How does a small protein grip a surface where greasy leucines and prolines lie among charged side chains that prefer to stay in water? That is the problem posed by this site on an antibiotic biosynthesis monooxygenase from Planctomycetaceae.

The target sequence is: MALSELHPLAQEVSAQLGDHQGEFHMLVRFQVRNEHGPQLLNAFKTPITETRKEEGNIGYRVVQLATSQETFVVLEHWRNLAALDSHLKQPYLATLLDNLEPILTEPPAVDVFIEK

The starting design, a 70-residue minibinder, is: QSEREKRKKIPEIFKLTKEAVREKRSLEEVLELFLELGFTSKEDIFFMKFLYQPYYYKEELKEKEKEEKQ

Computed backbone of the complex, before any changes:
Amino acid sequence: MALSELHPLAQEVSAQLGDHQGEFHMLVRFQVRNEHGPQLLNAFKTPITETRKEEGNIGYRVVQLATSQETFVVLEHWRNLAALDSHLKQPYLATLLDNLEPILTEPPAVDVFIEK
Amino acid sequence: QSEREKRKKIPEIFKLTKEAVREKRSLEEVLELFLELGFTSKEDIFFMKFLYQPYYYKEELKEKEKEEKQ
């Protein structure tokens, strides 16, 4: 897949993966104020359901850091980069971002992990 | 950066990115705007990229739907 045709976030992930082909994981961290945890979880209900229907998605779940009420991580598992790129074009992601806009306290952080 | 400063940037980056998409600006044009306004950190640029494409594809989908109805 030509790099210039990828979603900008997929381009960032591609750079981290290097020559790796195949499965990878992403941990996407979101920070919110303590009182906004329920709002975050509500915002992810549709993305969780819809993402798990995508053929390229192996796993998608939202977890909370055991030591902080303010920290949530989305654990994502993708068959390959093309699967992530297709996911990033889905309209329910814009809706998710709209719902997160009033509650985020930090920019999201992304970590990419290679399947071993 | 303090937590207060990071929190203030979030609405600004959302606003700038969404406005740029609505005006049909390319990713390169948004990057130039961010640099001019002082959003030069890798974190700020990454956040803009994080936002840009979902909103971009939402707008493209709207345009295709309008064309199909006409």

Every structure and every effect on binding here is computed, not measured. Each round changes the parent, meaning the best design so far. Changed residues belong to the binder, and the residues they contact belong to the target.

How would R7→P + E43→K + F46→Y + P54→R alter the binder's engagement with the target? In helix 1, R7 touches target T105. In helix 3, E43 meets P107, F46 meets L9, E12 and V110, and P54 nestles against H7, L93, A94 and L97.

Prediction: Engagement weakens greatly, and no reliable pose emerges. Proline may disrupt helix 1, and arginine may crowd the space around position 54, but neither change is tested alone.

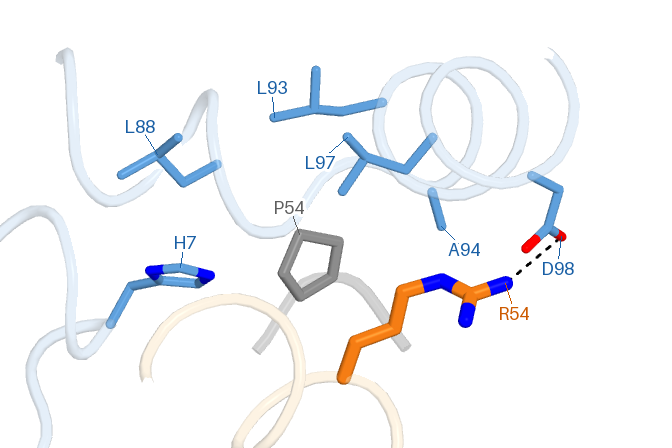
P54→R near target H7, L93, A94 and L97, with the old side chain gray, the new one orange and target residues blue. Here and below, any dashes link polar atoms that lie close in one sampled model; only those that persist from model to model count as bonds in the text.

If we make R7→Q + I10→V + T40→I + F50→M, do we lose affinity? R7 touches target T105, I10 lies along L104 to P107, and loop residue T40 has no lasting partner. F50, in helix 3, reaches L9, V28, F30, L97, P108 and V110.

Prediction: Yes, modelled affinity falls sharply. Q7 still meets T105, but V10 keeps only E106 and P107, and M50 only L9 and P108. The smaller side chains probably cover the nonpolar surface less well.

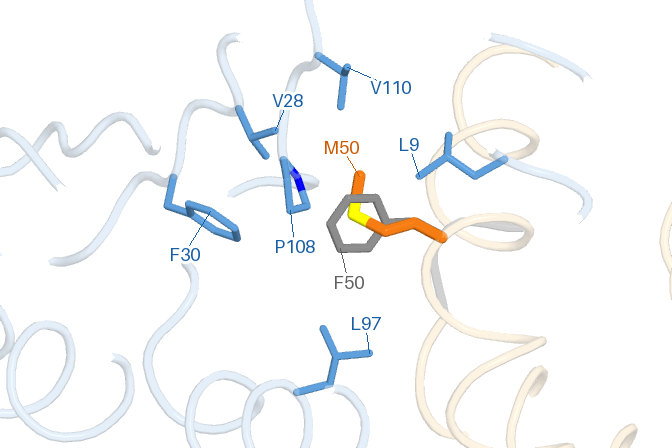
F50→M among target L9, V28, F30, L97, P108 and V110.

True or false: K49→F would cost the binder some of its binding? K49, in helix 3, rests on target P8 and forms a salt bridge with E12.

Prediction: True, some binding is lost. F49 touches only P8. Losing all contact with E12 is a plausible cause, even though binder K6 now reaches target E106.

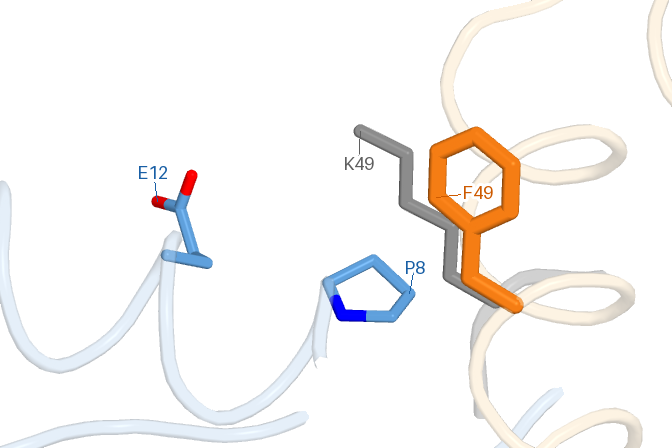
K49→F beside target P8 and E12.

Should R7→Q + F14→H + E43→M + Y55→F be considered a gain-of-binding variant? R7 touches target T105 and E43 touches P107. F14, in helix 1, covers L97, E101 and L104, while Y55, in helix 3, lies on A94 and L97 and hydrogen-bonds to D98.

Prediction: No, it loses much of its binding and cannot be placed with confidence. Phenylalanine lacks tyrosine's hydrogen-bonding hydroxyl, and histidine is a more polar partner for the leucines; either could contribute.

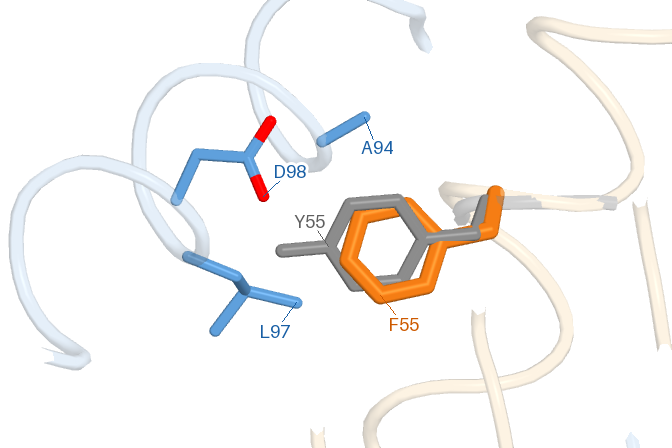
Y55→F beside target A94, L97 and D98.

Should I prioritize P54→A when choosing which binders to make? The proline sits against target H7, L93, A94 and L97.

Prediction: There is no particular reason to; binding is about unchanged, and the parent stays. A54 touches only A94. Nearby contacts rearrange, with target L104 passing from binder F14 to binder F47, so gains and losses may cancel.

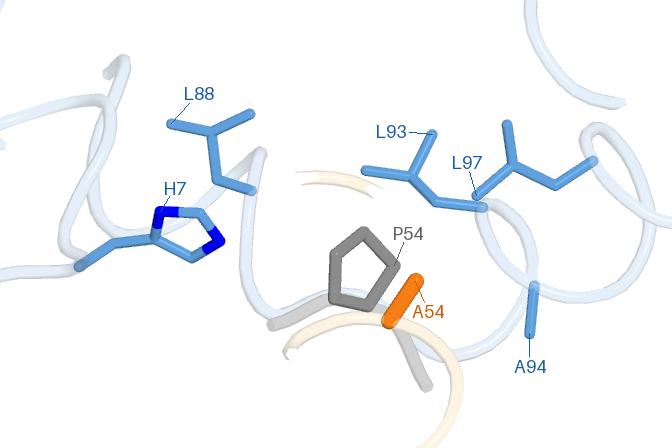
P54→A near target H7, L88, L93, A94 and L97.

How would R7→Y + E43→R + K49→S + F50→Y affect engagement? R7 meets target T105, E43 meets P107, K49 pairs with E12, and F50 occupies the hydrophobic patch around L9, F30 and L97.

Prediction: Engagement is far weaker. Y7 keeps T105, and R43 bonds to E106 and the P107 backbone, though it approaches the like-charged R29. S49 loses E12, and Y50 retains only L9 and L97. The new polar bonds apparently cannot make up for lost packing.

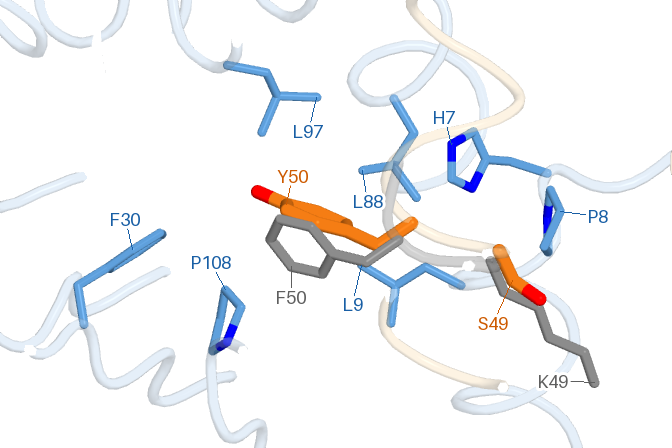
F50→Y + K49→S near target P8, L9, F30, L97 and P108.

True or false: F47→I would cost the binder some of its hold? F47, in helix 3, lies against target P107 and P108.

Prediction: True, the loss of binding is large, and no dependable pose is found. Aromatic rings stack well on prolines, which suggests that shape matters here as well as greasiness.

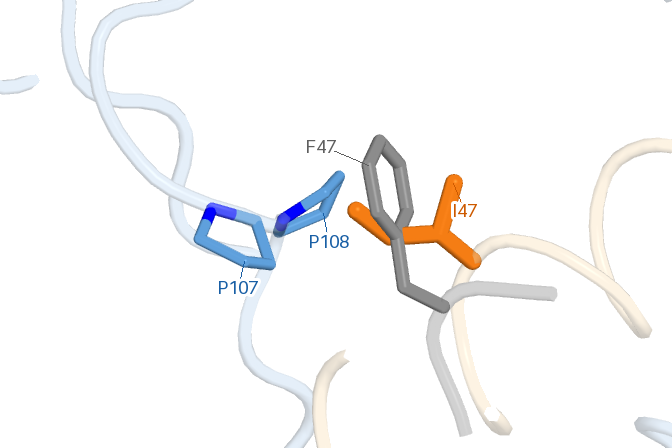
F47→I beside target P107 and P108.

Does R7→K + I10→T + Y55→H + L61→P count as a gain-of-binding variant? R7 and I10 contact the target loop from L104 to P107, Y55 bonds to D98, and L61, late in helix 3, touches P91.

Prediction: No, binding drops steeply. The binder shifts: K7 loses T105, T10 keeps only E106, H55 merely grazes the region from K89 to A94, and P61 has no stable partner. Lost packing, the missing D98 bond and a proline within a helix may all contribute.

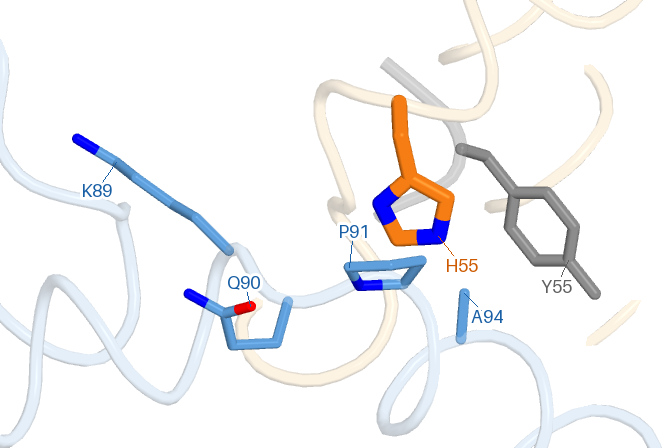
Y55→H near target K89, Q90, P91 and A94, with the old binder laid onto the new pose.

Should I put Y55→L high among the binders to make? The tyrosine covers target A94 and L97 and hydrogen-bonds to both the side chain and backbone of D98.

Prediction: No, deprioritize it; binding falls greatly. L55 makes no lasting contact, the binder moves, and binder K18 loses its salt bridge to target D98. The tyrosine's ring and hydroxyl probably help to fix the whole pose.

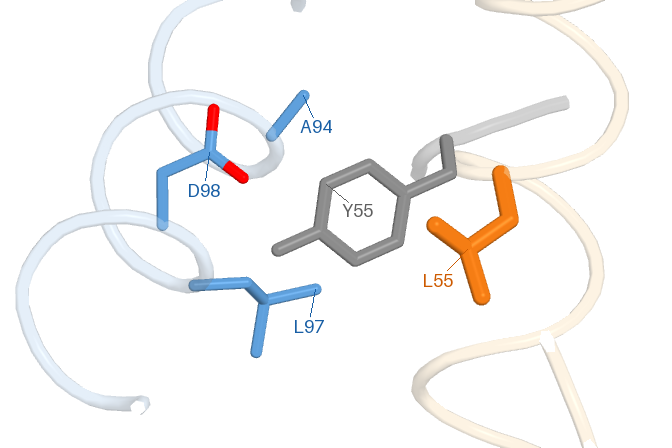
Y55→L beside target A94, L97 and D98.

What would F14→L + F47→M + Y55→F + Y57→H do to engagement? F14 covers target L97, E101 and L104, F47 lies on P107 and P108, Y55 bonds to D98, and Y57, in helix 3, meets H7 and K89.

Prediction: Engagement weakens severely, leaving the pose uncertain. Positions 47 and 55 are each sensitive when changed alone, making them suspects, though the blame cannot be divided.

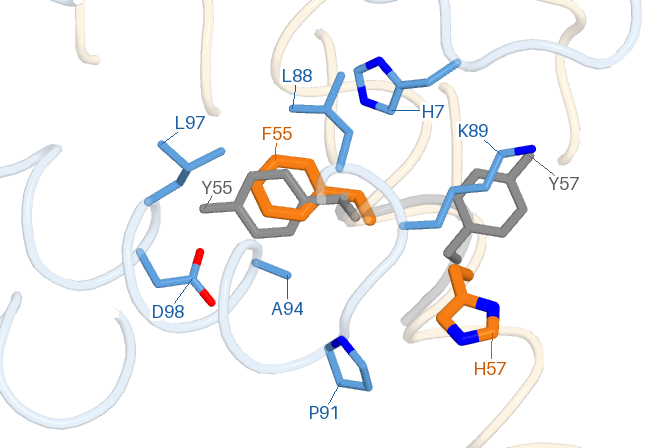
Y55→F + Y57→H near target H7, K89, A94, L97 and D98.

If we make K49→Y + L51→I + Y57→F + K58→L, all in helix 3, do we lose affinity? K49 and K58 form salt bridges with target E12 and D98 respectively, L51 touches L97, and Y57 meets H7 and K89.

Prediction: Yes, expected affinity plunges. There is no trustworthy pose to explain why, although removing positive charges opposite an acidic surface may play a part.

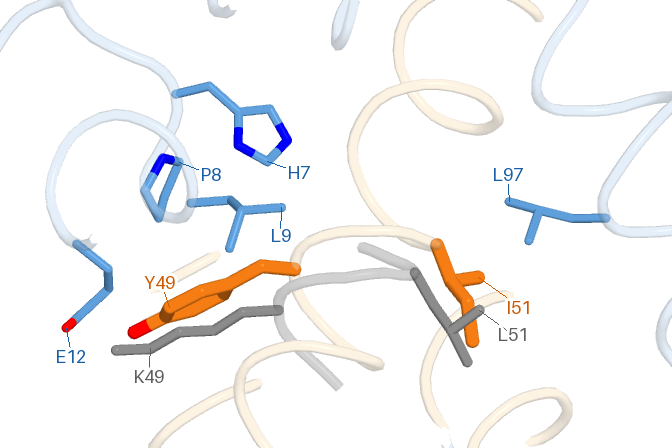
K49→Y + L51→I near target H7, P8, L9, E12 and L97.

True or false: F47→E would sacrifice some binding? The parent's ring rests on target P107 and P108.

Prediction: True, a great deal of binding is lost. E47 touches P108 and A109, while binder I10 loses target L104 and T105. As with isoleucine, the likely problem is the missing ring, here compounded by a charge against nonpolar residues.

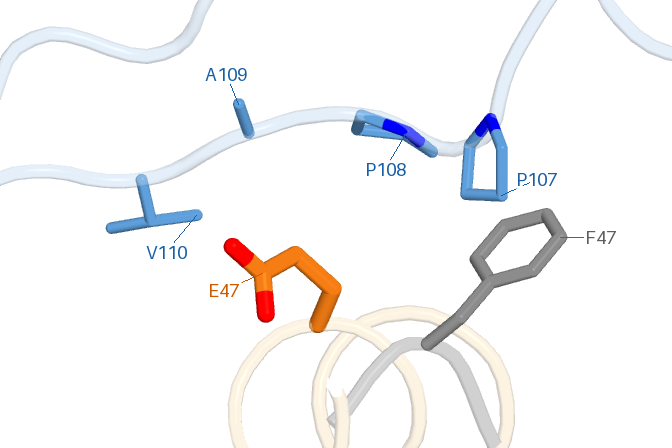
F47→E beside target P107, P108, A109 and V110.

Should Q53→G be considered a gain-of-binding variant? Q53, in helix 3, leans on target H7 and P8.

Prediction: Yes, it gains binding and becomes the parent. G53 only brushes H7 and P8, so the contacts do not explain the gain. Removing the side chain may relieve crowding.

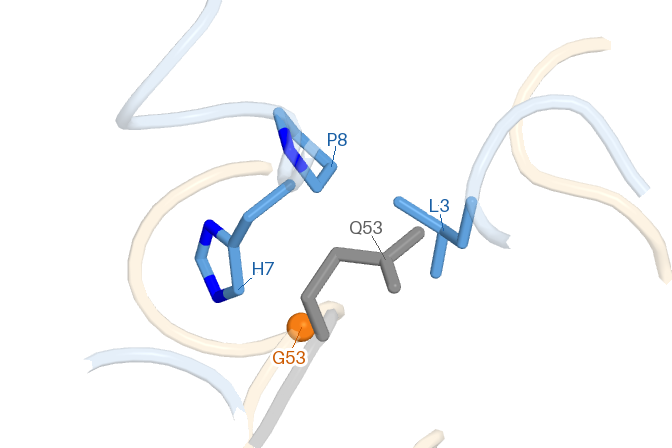
Q53→G near target L3, H7 and P8.

Should I prioritize P54→A now that the parent carries G53? Here the proline touches target L93, A94 and L97.

Prediction: Yes, binding rises, and A54 is carried forward. It keeps L93 and A94, while binder K6 gains a salt bridge to target E106 and binder F47 reaches target L104. The same change is neutral beside Q53, so context matters; perhaps helix-friendly alanine is more useful next to a flexible glycine.

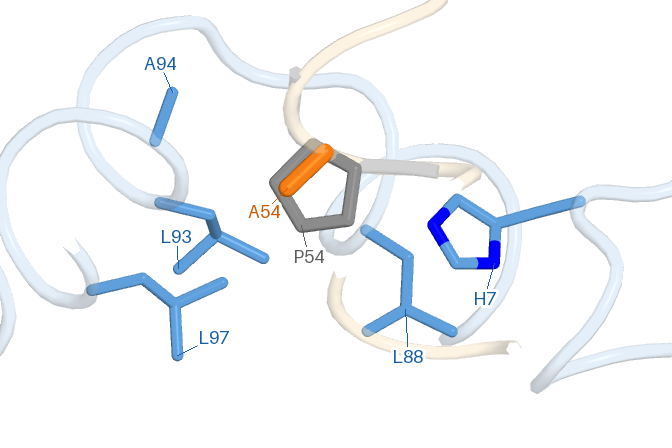
P54→A among target H7, L88, L93, A94 and L97.

How would I10→V + K49→L + G53→Q + Y57→D alter engagement? I10 touches target L104, E106 and P107, K49 meets P8 and E12, and G53 skims H7 and P8. Y57 contacts H7 and K89 and bonds to the E5 backbone.

Prediction: Engagement weakens greatly. V10 keeps the same partners, but L49 touches only P8, Q53 presses on H7 and P8 again, and D57 scarcely reaches K89. Undoing the glycine and removing the tyrosine ring are both plausible costs.

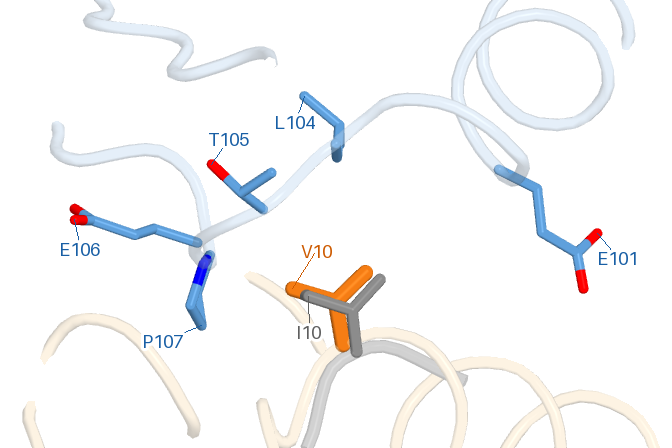
I10→V near target E101, L104, T105, E106 and P107.

If we make K6→R + P11→K + F46→P + K49→L, do we lose affinity? In helix 1, K6 pairs with target E106 and P11 has no regular partner. F46 covers L9, E12 and V110, and K49 touches P8 and pairs with E12.

Prediction: No, we gain modelled affinity, and all four changes enter the parent. R6 hydrogen-bonds to the T105 backbone, K11 stays off the interface, P46 grazes L9, and L49 spreads across P8, L9 and E12. Binder E3 also gains a salt bridge to target R33. Leucine packing may replace the lysine's charge pairing, and removing P11 may steady helix 1, but no single change can take the credit.

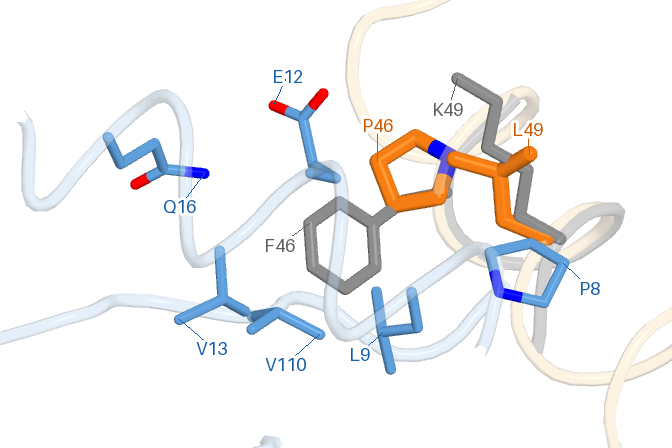
K49→L + F46→P near target P8, L9, E12 and V110.

True or false: Y57→I would cost some binding? Y57 now lies against target L3, H7 and K89.

Prediction: False; binding is roughly retained, and the parent keeps its tyrosine. I57 loses H7 but still meets L3 and K89, suggesting that a sizeable nonpolar side chain is enough here.

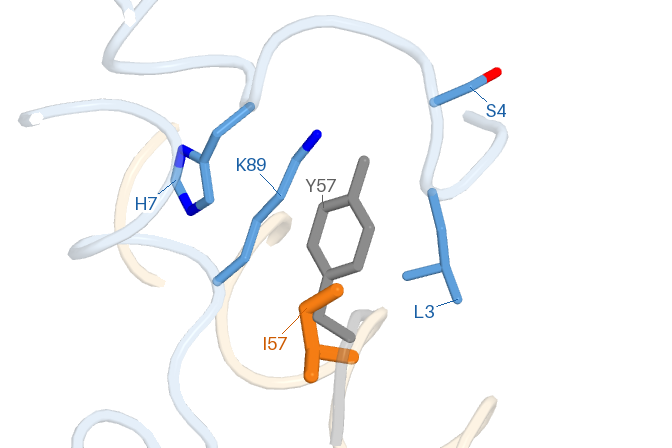
Y57→I near target L3, S4, H7 and K89.

Is F14→R a gain-of-binding variant? In this parent, F14 rests on target L97 and E101.

Prediction: No, it loses binding heavily. R14 forms a salt bridge with E101 and hydrogen bonds to the E101 and L104 backbones, but the pose shifts and binder E3 leaves target R33 and T105. Polar bonds seem a poor trade for a ring covering L97.

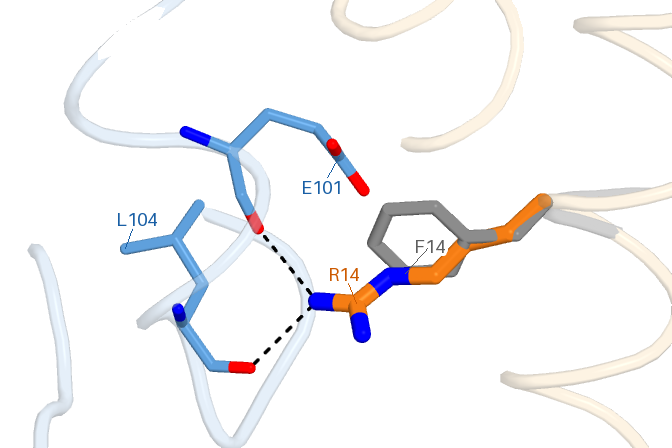
F14→R near target E101 and L104, with the old binder laid onto the new pose.

Should I prioritize R4→D? R4 sits in helix 1 without any persistent target contact.

Prediction: There is no particular reason to; binding is essentially unchanged, and the parent stays. D4 also has no steady partner, which probably explains why reversing the charge matters so little.

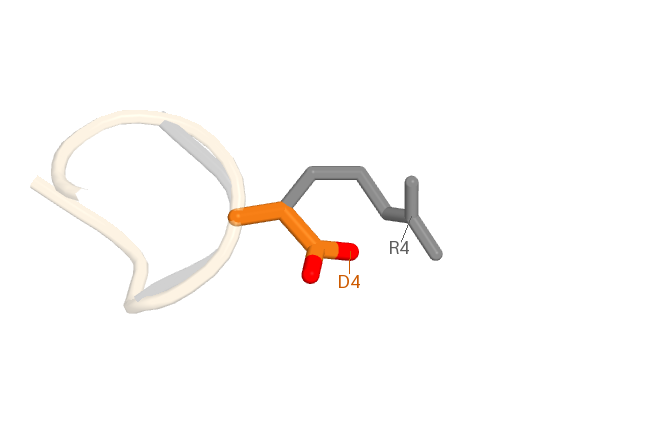
R4→D, with no target residue close enough to be drawn.

The best design overall carries K6→R + P11→K + F46→P + K49→L + Q53→G + P54→A. It is predicted to bind far better than the starting design, and its interface is modelled with confidence.

Its sequence is: QSERERRKKIKEIFKLTKEAVREKRSLEEVLELFLELGFTSKEDIPFMLFLYGAYYYKEELKEKEKEEKQ

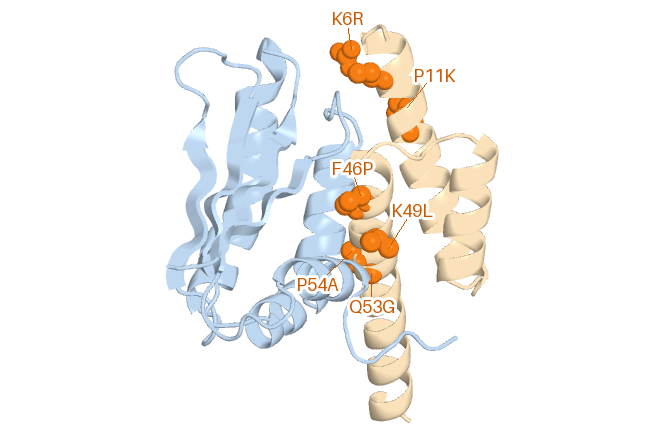
The final complex, with the target pale blue, the binder pale orange and side chains that differ from the start shown as orange spheres.

For this target, the predictions favor an aromatic core on the binder: F14 against target L97 and E101, F47 on target P107 and P108, and Y55 hydrogen-bonded to target D98. Single changes support each of these. Binder F50, among target L9, L88, L93 and L97, and binder I10, along the target's L104 to P107 loop, also appear to need their hydrophobic bulk, though they are changed only in combination.

Around that core, the predictions favor small residues at binder positions 53 and 54, glycine followed by alanine, and accept tyrosine or isoleucine at 57. Position 49 does best when it stays in touch with target E12, as leucine does in the best design. Polar contacts line the rim, where binder E3 pairs with target R33, binder K18 pairs with target D98 and E101, and binder R6 and R7 bond to the target's backbone. The changes to avoid are those that strip out the core rings or put charges in their place, even when a new salt bridge results.